Client: My target is an HTH luxR-type domain-containing protein from Ignavibacteriota, possibly just one domain of it. The site is mostly helical, with a short stretch of loop, and the binder is an antibody Fv.

Target sequence: MLKRITSLSFSLSKSIIKYFRRKKYGRISPQQELSDLEKKILEEISVGKSYHTIADELSITSDDVQKHIRIIYEKLQKKEK

Starting design: VH: EVKLLESGPGLVQPSQTLSLTCTVSGFSLTDYGVSWVRQPPGKGLEWIAAIYLDGNTDYNSALKSRLSINRDTSKSQVFLKMNSLQTEDTAIYFCTRLLLLFQLDYWGPGTMVTVSS VL: DIQMTQSPPSLSASLGDKVTITCQASQDIDGFLAWYQQKPGKAPRQLIRYASFLALGTPSRFSGSGSGRDFSFSISNVASEDIASYYCLQVYDGMTFGAGTKLEIK

Predicted structure:
């Protein structure tokens, strides 16, 4: 169920750190912009909340949290422009 | 009930190889990583190595040439080896659970390793 | 590569005091800093992550602040169970602990 996300944990951690660095210096491209929900989920992950806790707080399913995390990861991997 | 427990030889001689085992329970090594941190007597904490849930590894650059970290997920064990021990490698060695963004949430009680001739 | 300068190396407080510990990074690390407590003879415990967010079970009298290079950790209403050494940890590039601060109660 969480197989794809768990297999990306190291890469996701590095991508999150890189995202905050780029955000601070105004270097977020349109393809890397996160929705308000995606930003909320990223913040909750960054402070160490479990996906189950995030799902409960947002009143969505754990599968939905996983889908959003995958979208976040893919946006953070895009380096176009 | 997340638990981590270190085990090792206690006393080793210079130039020998240190072998430490971290045995975990209450979580799967396929869901969380493990990191090693050491503390020389009366001194501060020093990060050593990590093995992530996907099996990727990372090492303190100053120690990397002497270190190897491995795991057996079916036995819930993580192994640390350090070659060419010196007296300055004397420390308490902790294993700790590694979360996303390199957070260390649960720690073992540590095991003392003394390197002396 | 990133050095963490933690101060003071030790401090002494009375019960009920507020104390503050600082860490300065050798470069901008955004908010990727955590605070750990180590009581005598025990393993460390994480108190704060991402500079200011309390880890689960951390009492609210503990707080953290800062971003960039300058970070602070405070204990309000110091209690006897707060006798410990405190360490910052940067996780922006590799992992580097500060040298630690030993808190004693008068």
């Amino acid at each position: 169920m969480l197989k794809r996300i768990t297999s990306l944990s190291f890469s996701l951690s590095k991508s999150i750190i890189k995202y905050f660095r780029r955000k601070k210096y105004g270097r977020i491209s349109p393809q890397q912009e996160l929705s308000d929900l995606e930003k909320k989920i990223l913040e909750e992950i960054s402070v160490g909340k479990s996906y189950h806790t995030i799902a409960d707080e947002l009143s969505i399913t754990s599968d939905d949290v996983q889908k959003h995390i995958r979208i976040i990861y893919e946006k953070l991997q895009k380096k176009e422009k | 009930e997340v638990k981590l427990l270190e085990s090792g030889p206690g006393l080793v001689q210079p130039s020998q190889t240190l072998s430490l085992t971290c045995t975990v329970s209450g979580f799967s090594l396929t869901d969380y990583g493990v990191s090693w941190v050491r503390q020389p007597p009366g001194k501060g904490l020093e990060w050593i190595a990590a093995i992530y849930l996907d099996g990727n590894t990372d090492y303190n650059s100053a120690l990397k040439s002497r270190l190897s970290i491995n795991r057996d997920t079916s036995k819930s064990q993580v192994f640390l080896k350090m070659n060419s021990l010196q007296t300055e490698d004397t420390a308490i060695y902790f294993c700790t659970r590694l979360l996303l963004l390199f957070q260390l949430d649960y720690w073992g009680p540590g095991t003392m390793v003394t390197v002396s001739s | 590569d990133i050095q963490m300068t933690q101060s003071p190396p030790s401090l002494s407080a009375s019960l009920g005091d507020k104390v503050t510990i600082t860490c300065q990074a050798s470069q901008d690390i955004d908010g990727f800093l955590a605070w750990y407590q180590q009581k005598p003879g025990k393993a460390p415990r994480q108190l704060i992550r991402y500079a200011s967010f309390l880890a689960l079970g951390t009492p609210s009298r503990f707080s953290g602040s800062g971003s960039g290079r300058d970070f602070s950790f405070s204990i309000s209403n110091v209690a006897s169970e707060d006798i410990a050494s405190y360490y910052c940890l940067q996780v922006y590039d590799g992992m580097t602990f500060g040298a630690g601060t030993k808190l004693e109660i008068k």

Consultant: The site runs from target T6 to K24, with a second patch from I45 to Y51. Numbering is sequential along each chain, not by an antibody scheme. Every structure and outcome here is a prediction, with no measured affinity behind it.

Client: What does light-chain D to L at position 28, in CDR-L1, do?

Consultant: The modelled interaction gets weaker. Aspartate forms a salt bridge with target K24 and a hydrogen bond to target Y25. Leucine can make neither, and the variant has no reliable placement.

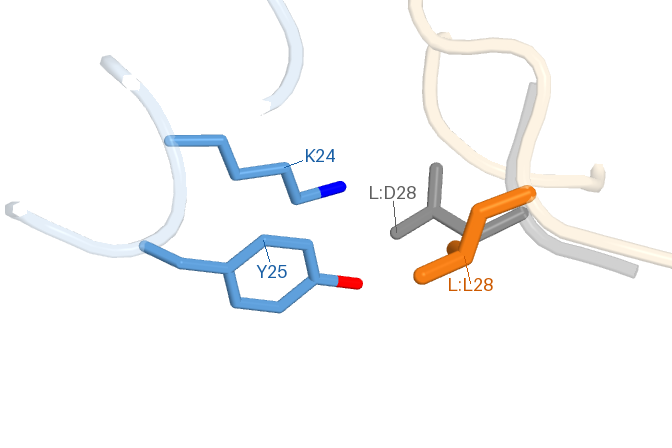
Light-chain D to L at position 28, overlaid on the earlier pose near target K24 and Y25, with the old side chain gray, the new orange and target residues blue. Dashes in these pictures mark polar contacts in a single prediction; only those that persist from model to model count as bonds in the text.

Client: And light-chain D to G at position 28?

Consultant: It is inferior by the score, with an uncertain pose. Glycine probably offers nothing in exchange for the lost polar contacts.

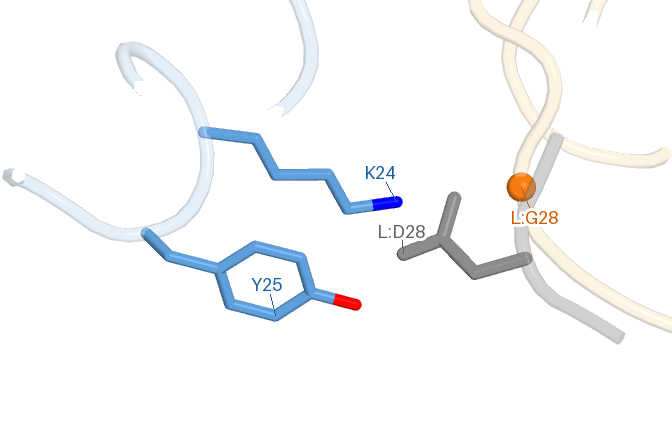
Light-chain D to G at position 28, with target K24 and Y25.

Client: How about heavy-chain Y to L at position 52, in CDR-H2?

Consultant: The predicted effect is negative. Tyrosine rests against target F10. Leucine may fit that ring poorly, but no dependable structure shows how.

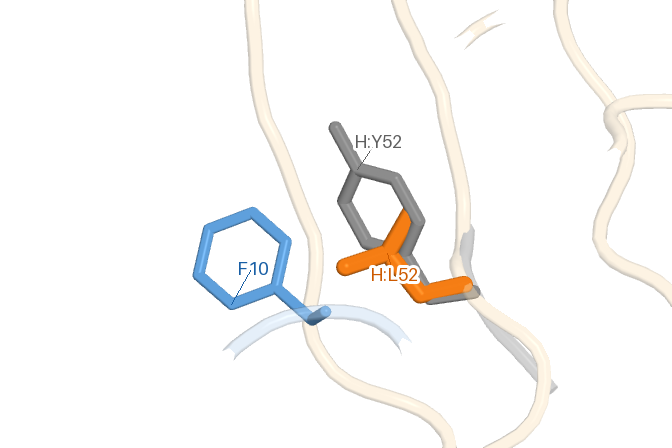
Heavy-chain Y to L at position 52, overlaid on the earlier pose beside target F10.

Client: Light-chain F to L at position 32, in CDR-L1?

Consultant: This variant is less likely to bind, by the model. Phenylalanine lies against target I17 and F20, a hydrophobic patch that plausibly suits a flat ring. With leucine, the pose is unresolved.

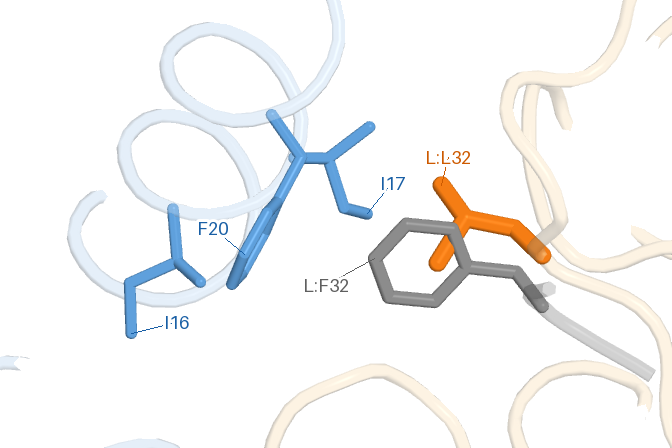
Light-chain F to L at position 32, with target I16, I17 and F20.

Client: What about light-chain Y to H at position 50, in CDR-L2?

Consultant: It is superior by the score and becomes the running best. Tyrosine only grazes target F20 and S46, whereas the smaller histidine settles against S46 and V47. That closer fit may outweigh losses elsewhere: light-chain D28 loses its hydrogen bond to target Y25, and light-chain R49 loses both its bond to the target V47 backbone and its contact with G48.

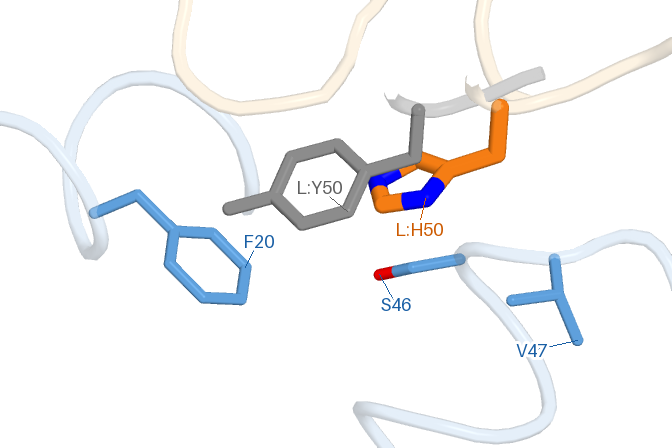
Light-chain Y to H at position 50, with target F20, S46 and V47.

Client: Suppose we pair heavy-chain D to N at position 54, in CDR-H2, with light-chain F to L at position 32?

Consultant: The modelled interaction gets much weaker, with no trustworthy pose. The aspartate only brushes target F10 and S11. Losing the ring against target I17 and F20 is the likelier cause, since that swap hurts alone, though asparagine may contribute.

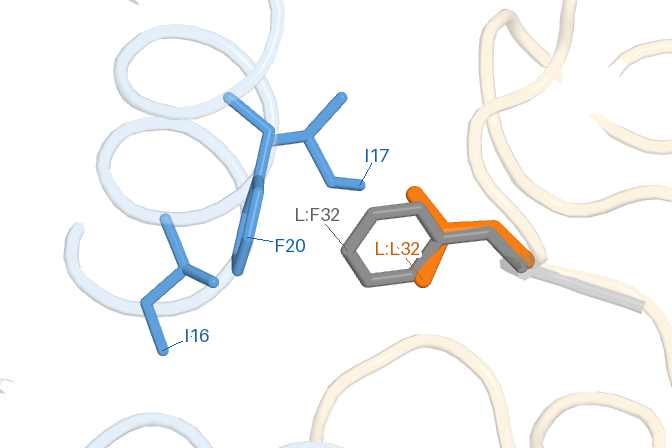
Light-chain F to L at position 32, overlaid on the earlier pose near target I16, I17 and F20.

Client: Heavy-chain F to I at position 102, in CDR-H3?

Consultant: It is expected to be a far weaker binder. Phenylalanine spans target F10, S13, K14 and I17 along one helix face. Branched isoleucine probably cannot cover that surface, and its placement is uncertain.

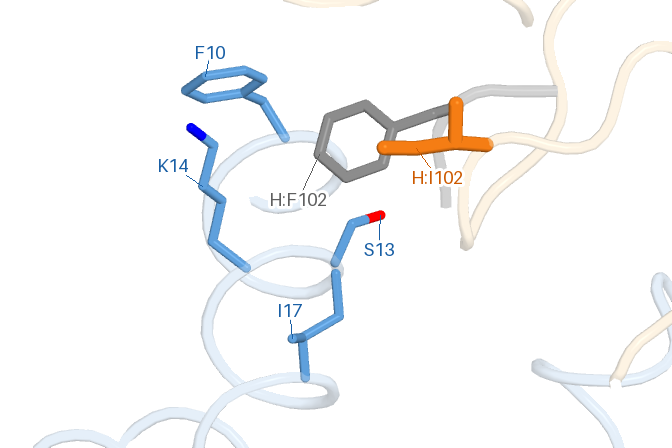
Heavy-chain F to I at position 102, with target F10, S13, K14 and I17.

Client: How does heavy-chain Y to N at position 52 fare?

Consultant: The score is essentially unchanged, so tyrosine stays. Asparagine keeps the contact with target F10 and adds S9. Heavy-chain D31 gains a salt bridge with target R4, and heavy-chain L98 reaches target F10. These gains may offset the lost ring, which is evidently not essential.

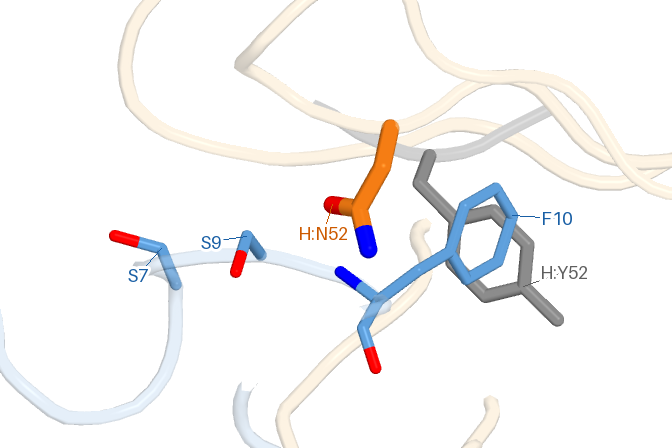
Heavy-chain Y to N at position 52, with target S7, S9 and F10.

Client: And heavy-chain F to G at position 102?

Consultant: The predicted effect is strongly negative, and no convincing pose emerges. Removing the side chain presumably leaves the helix face from target F10 to I17 uncovered.

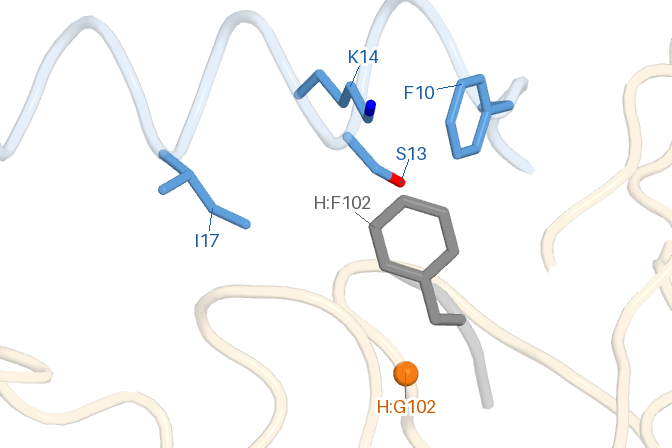
Heavy-chain F to G at position 102, with target F10, S13, K14 and I17.

Client: What happens with heavy-chain L to D at position 101, in CDR-H3?

Consultant: It is far inferior by the score. Leucine nestles among target S13, I16, I17 and S46, while its backbone hydrogen-bonds to S13. Burying a charge beside two isoleucines is probably costly, although the variant's structure is too uncertain to confirm that.

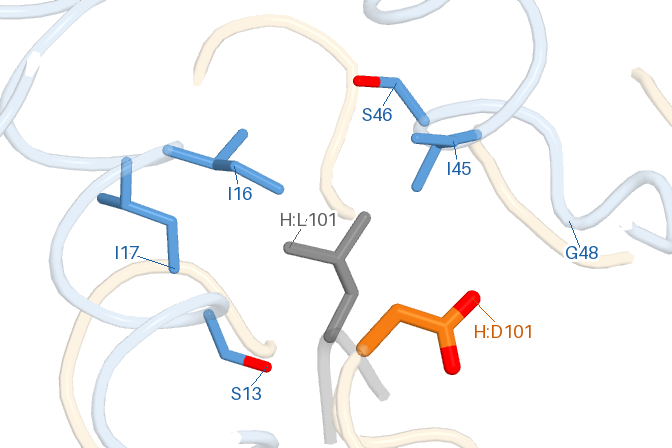
Heavy-chain L to D at position 101, overlaid on the earlier pose among target S13, I16, I17, I45, S46 and G48.

Client: Light-chain F to Y at position 32?

Consultant: The model rates it less likely to bind and cannot place it reliably. The ring survives, so the added hydroxyl may be too bulky or polar beside target I17 and F20.

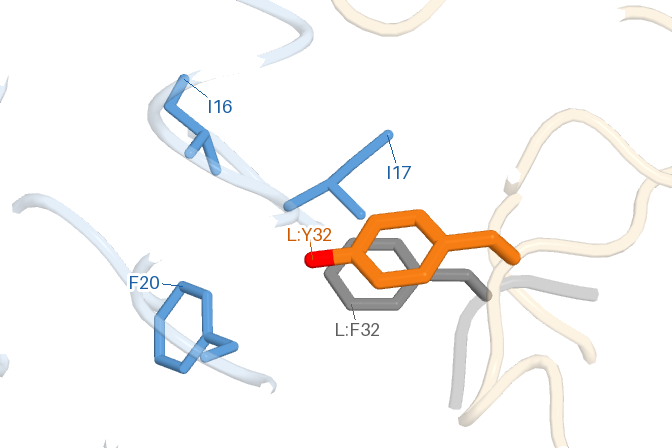
Light-chain F to Y at position 32, with target I16, I17 and F20.

Client: What about light-chain D to W at position 28?

Consultant: The modelled interaction gets stronger, making this the running best. Tryptophan trades the salt bridge with target K24 for packing against F20 and K24. Its broad ring seems to repay the lost charge pair in a way leucine and glycine cannot.

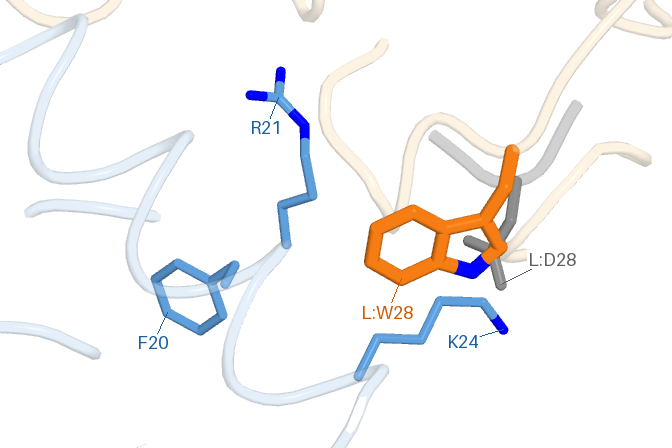
Light-chain D to W at position 28, with target F20, R21 and K24.

Client: Now light-chain F to I at position 32, together with light-chain H to Y at position 50?

Consultant: This variant is much less likely to bind, by the model, and its pose is doubtful. It removes the ring against target I17 and F20 and the histidine against S46 and V47. Both losses could matter, but their shares are unknown.

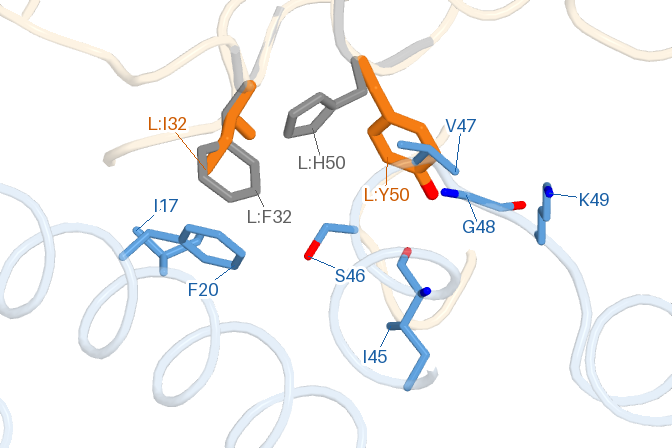
Light-chain F to I at position 32 and H to Y at position 50, overlaid on the earlier pose near target I17, F20 and I45 through K49.

Client: Heavy-chain L to P at position 53, in CDR-H2, plus light-chain F to Y at position 53, in CDR-L2?

Consultant: It is expected to be a far stronger binder, and both swaps enter the running best. Leucine touches target T6, S7 and S9, while proline keeps only S7 and may stiffen the loop. Tyrosine retains phenylalanine's contact with target V47 and adds K49. Heavy-chain D31 gains a hydrogen bond to target T6, and light-chain Y92 loses packing against target R21. Neither swap can take the credit alone.

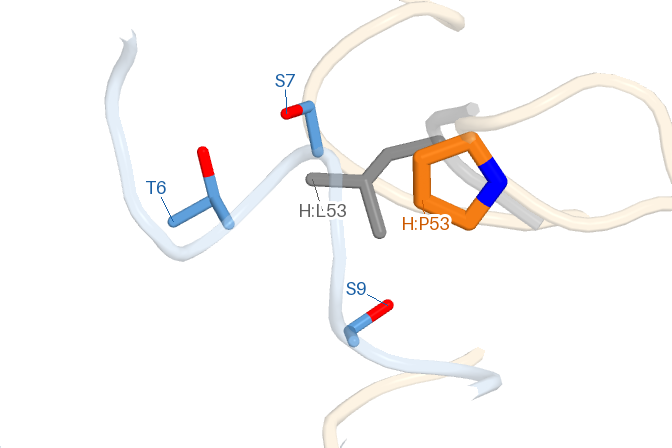
Heavy-chain L to P at position 53, with target T6, S7 and S9.

Client: Light-chain F to L at position 32, with light-chain Y to L at position 92, in CDR-L3?

Consultant: The predicted effect is heavily negative, leaving no credible pose. Both rings touch target I17, and the tyrosine also hydrogen-bonds to target R21, which leucine's side chain cannot do. The cost of changing position 92 alone is unknown.

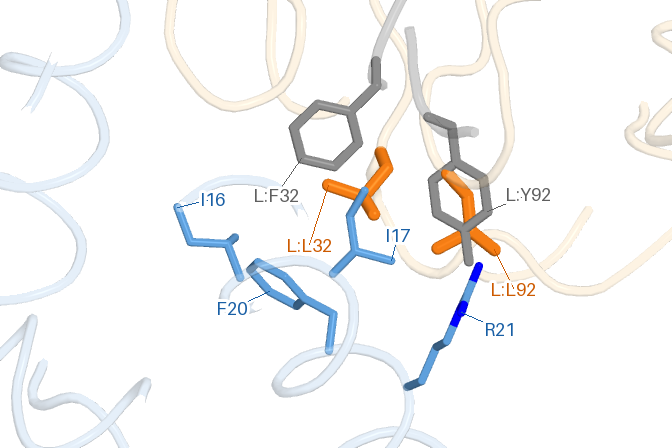
Light-chain Y to L at position 92 and F to L at position 32, with target I16, I17, F20 and R21.

Client: And light-chain H to M at position 50, with light-chain Y to F at position 53?

Consultant: The pair is inferior by the score. Methionine keeps histidine's contacts with target S46 and V47, while phenylalanine holds V47 but loses K49. That hints at a role for the hydroxyl, without clearing methionine.

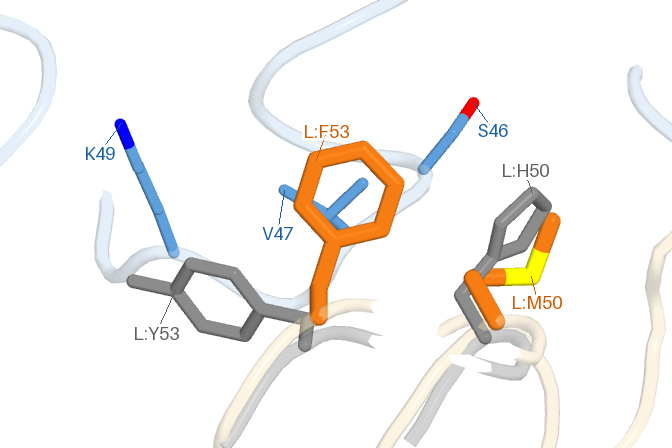
Light-chain H to M at position 50 and Y to F at position 53, with target S46, V47 and K49.

Client: Heavy-chain D to L at position 54?

Consultant: The predicted effect is about neutral, so aspartate stays. It now only skims target S7 and F10, whereas leucine lies against K3 and S7. The added packing brings no clear gain, suggesting a tolerant edge position.

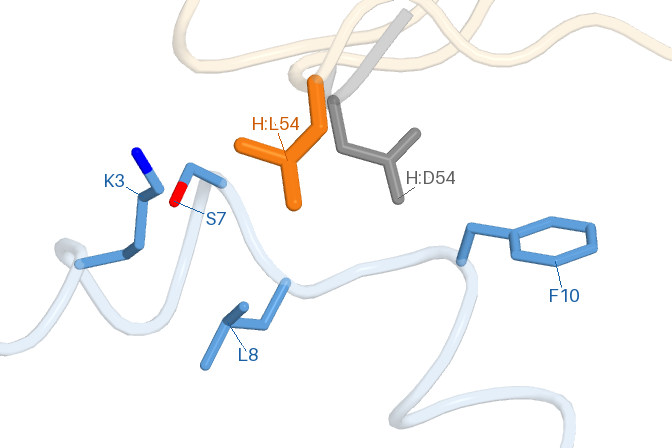
Heavy-chain D to L at position 54, with target K3, S7, L8 and F10.

Client: Light-chain Y to R at position 53?

Consultant: It is expected to be a weaker binder. Arginine still touches target V47 and K49, but brings a positive charge close to that lysine, probably causing repulsion. Light-chain R49 also loses contact with target V47.

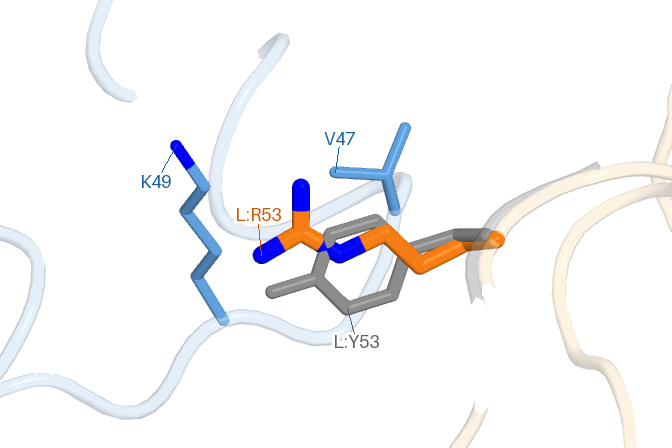
Light-chain Y to R at position 53, with target V47 and K49.

Client: Which design comes out best overall?

Consultant: The one carrying heavy-chain P53 with light-chain W28, H50 and Y53. It is far superior to the start by the score, and its predicted interface is confident.

Final design: VH: EVKLLESGPGLVQPSQTLSLTCTVSGFSLTDYGVSWVRQPPGKGLEWIAAIYPDGNTDYNSALKSRLSINRDTSKSQVFLKMNSLQTEDTAIYFCTRLLLLFQLDYWGPGTMVTVSS VL: DIQMTQSPPSLSASLGDKVTITCQASQWIDGFLAWYQQKPGKAPRQLIRHASYLALGTPSRFSGSGSGRDFSFSISNVASEDIASYYCLQVYDGMTFGAGTKLEIK

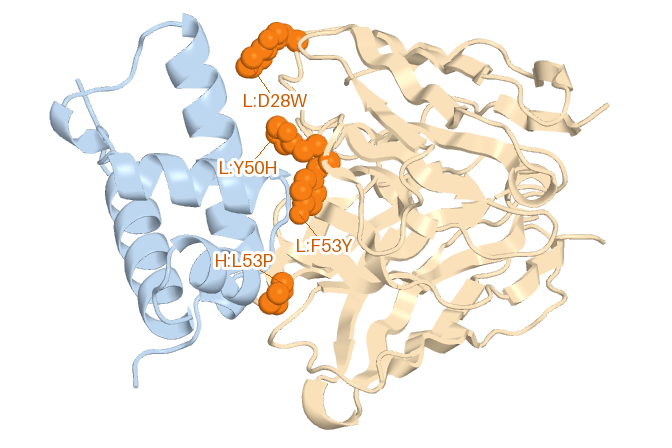
The final complex, with the target pale blue, the binder pale orange and side chains that differ from the start as orange spheres.

Client: So what does this target want from a binder?

Consultant: The predictions favor a hydrophobic core against the helix bearing target F10, I17 and F20: heavy-chain L101 and F102, and light-chain F32. Heavy-chain L100 and light-chain Y92 flank it, though neither is tested alone. Around the core, they favor a broad ring at light-chain 28, near target R21 and K24 in the final design, and histidine at light-chain 50 against target S46 and V47. Light-chain Y53 and heavy-chain P53 are favored as a pair. Heavy-chain 54 tolerates leucine, while heavy-chain 52 accepts asparagine but not leucine.

The predictions argue against replacing the core phenylalanines with smaller side chains, adding a hydroxyl at light-chain 32, burying an acid at heavy-chain 101, or placing a positive charge beside target K49.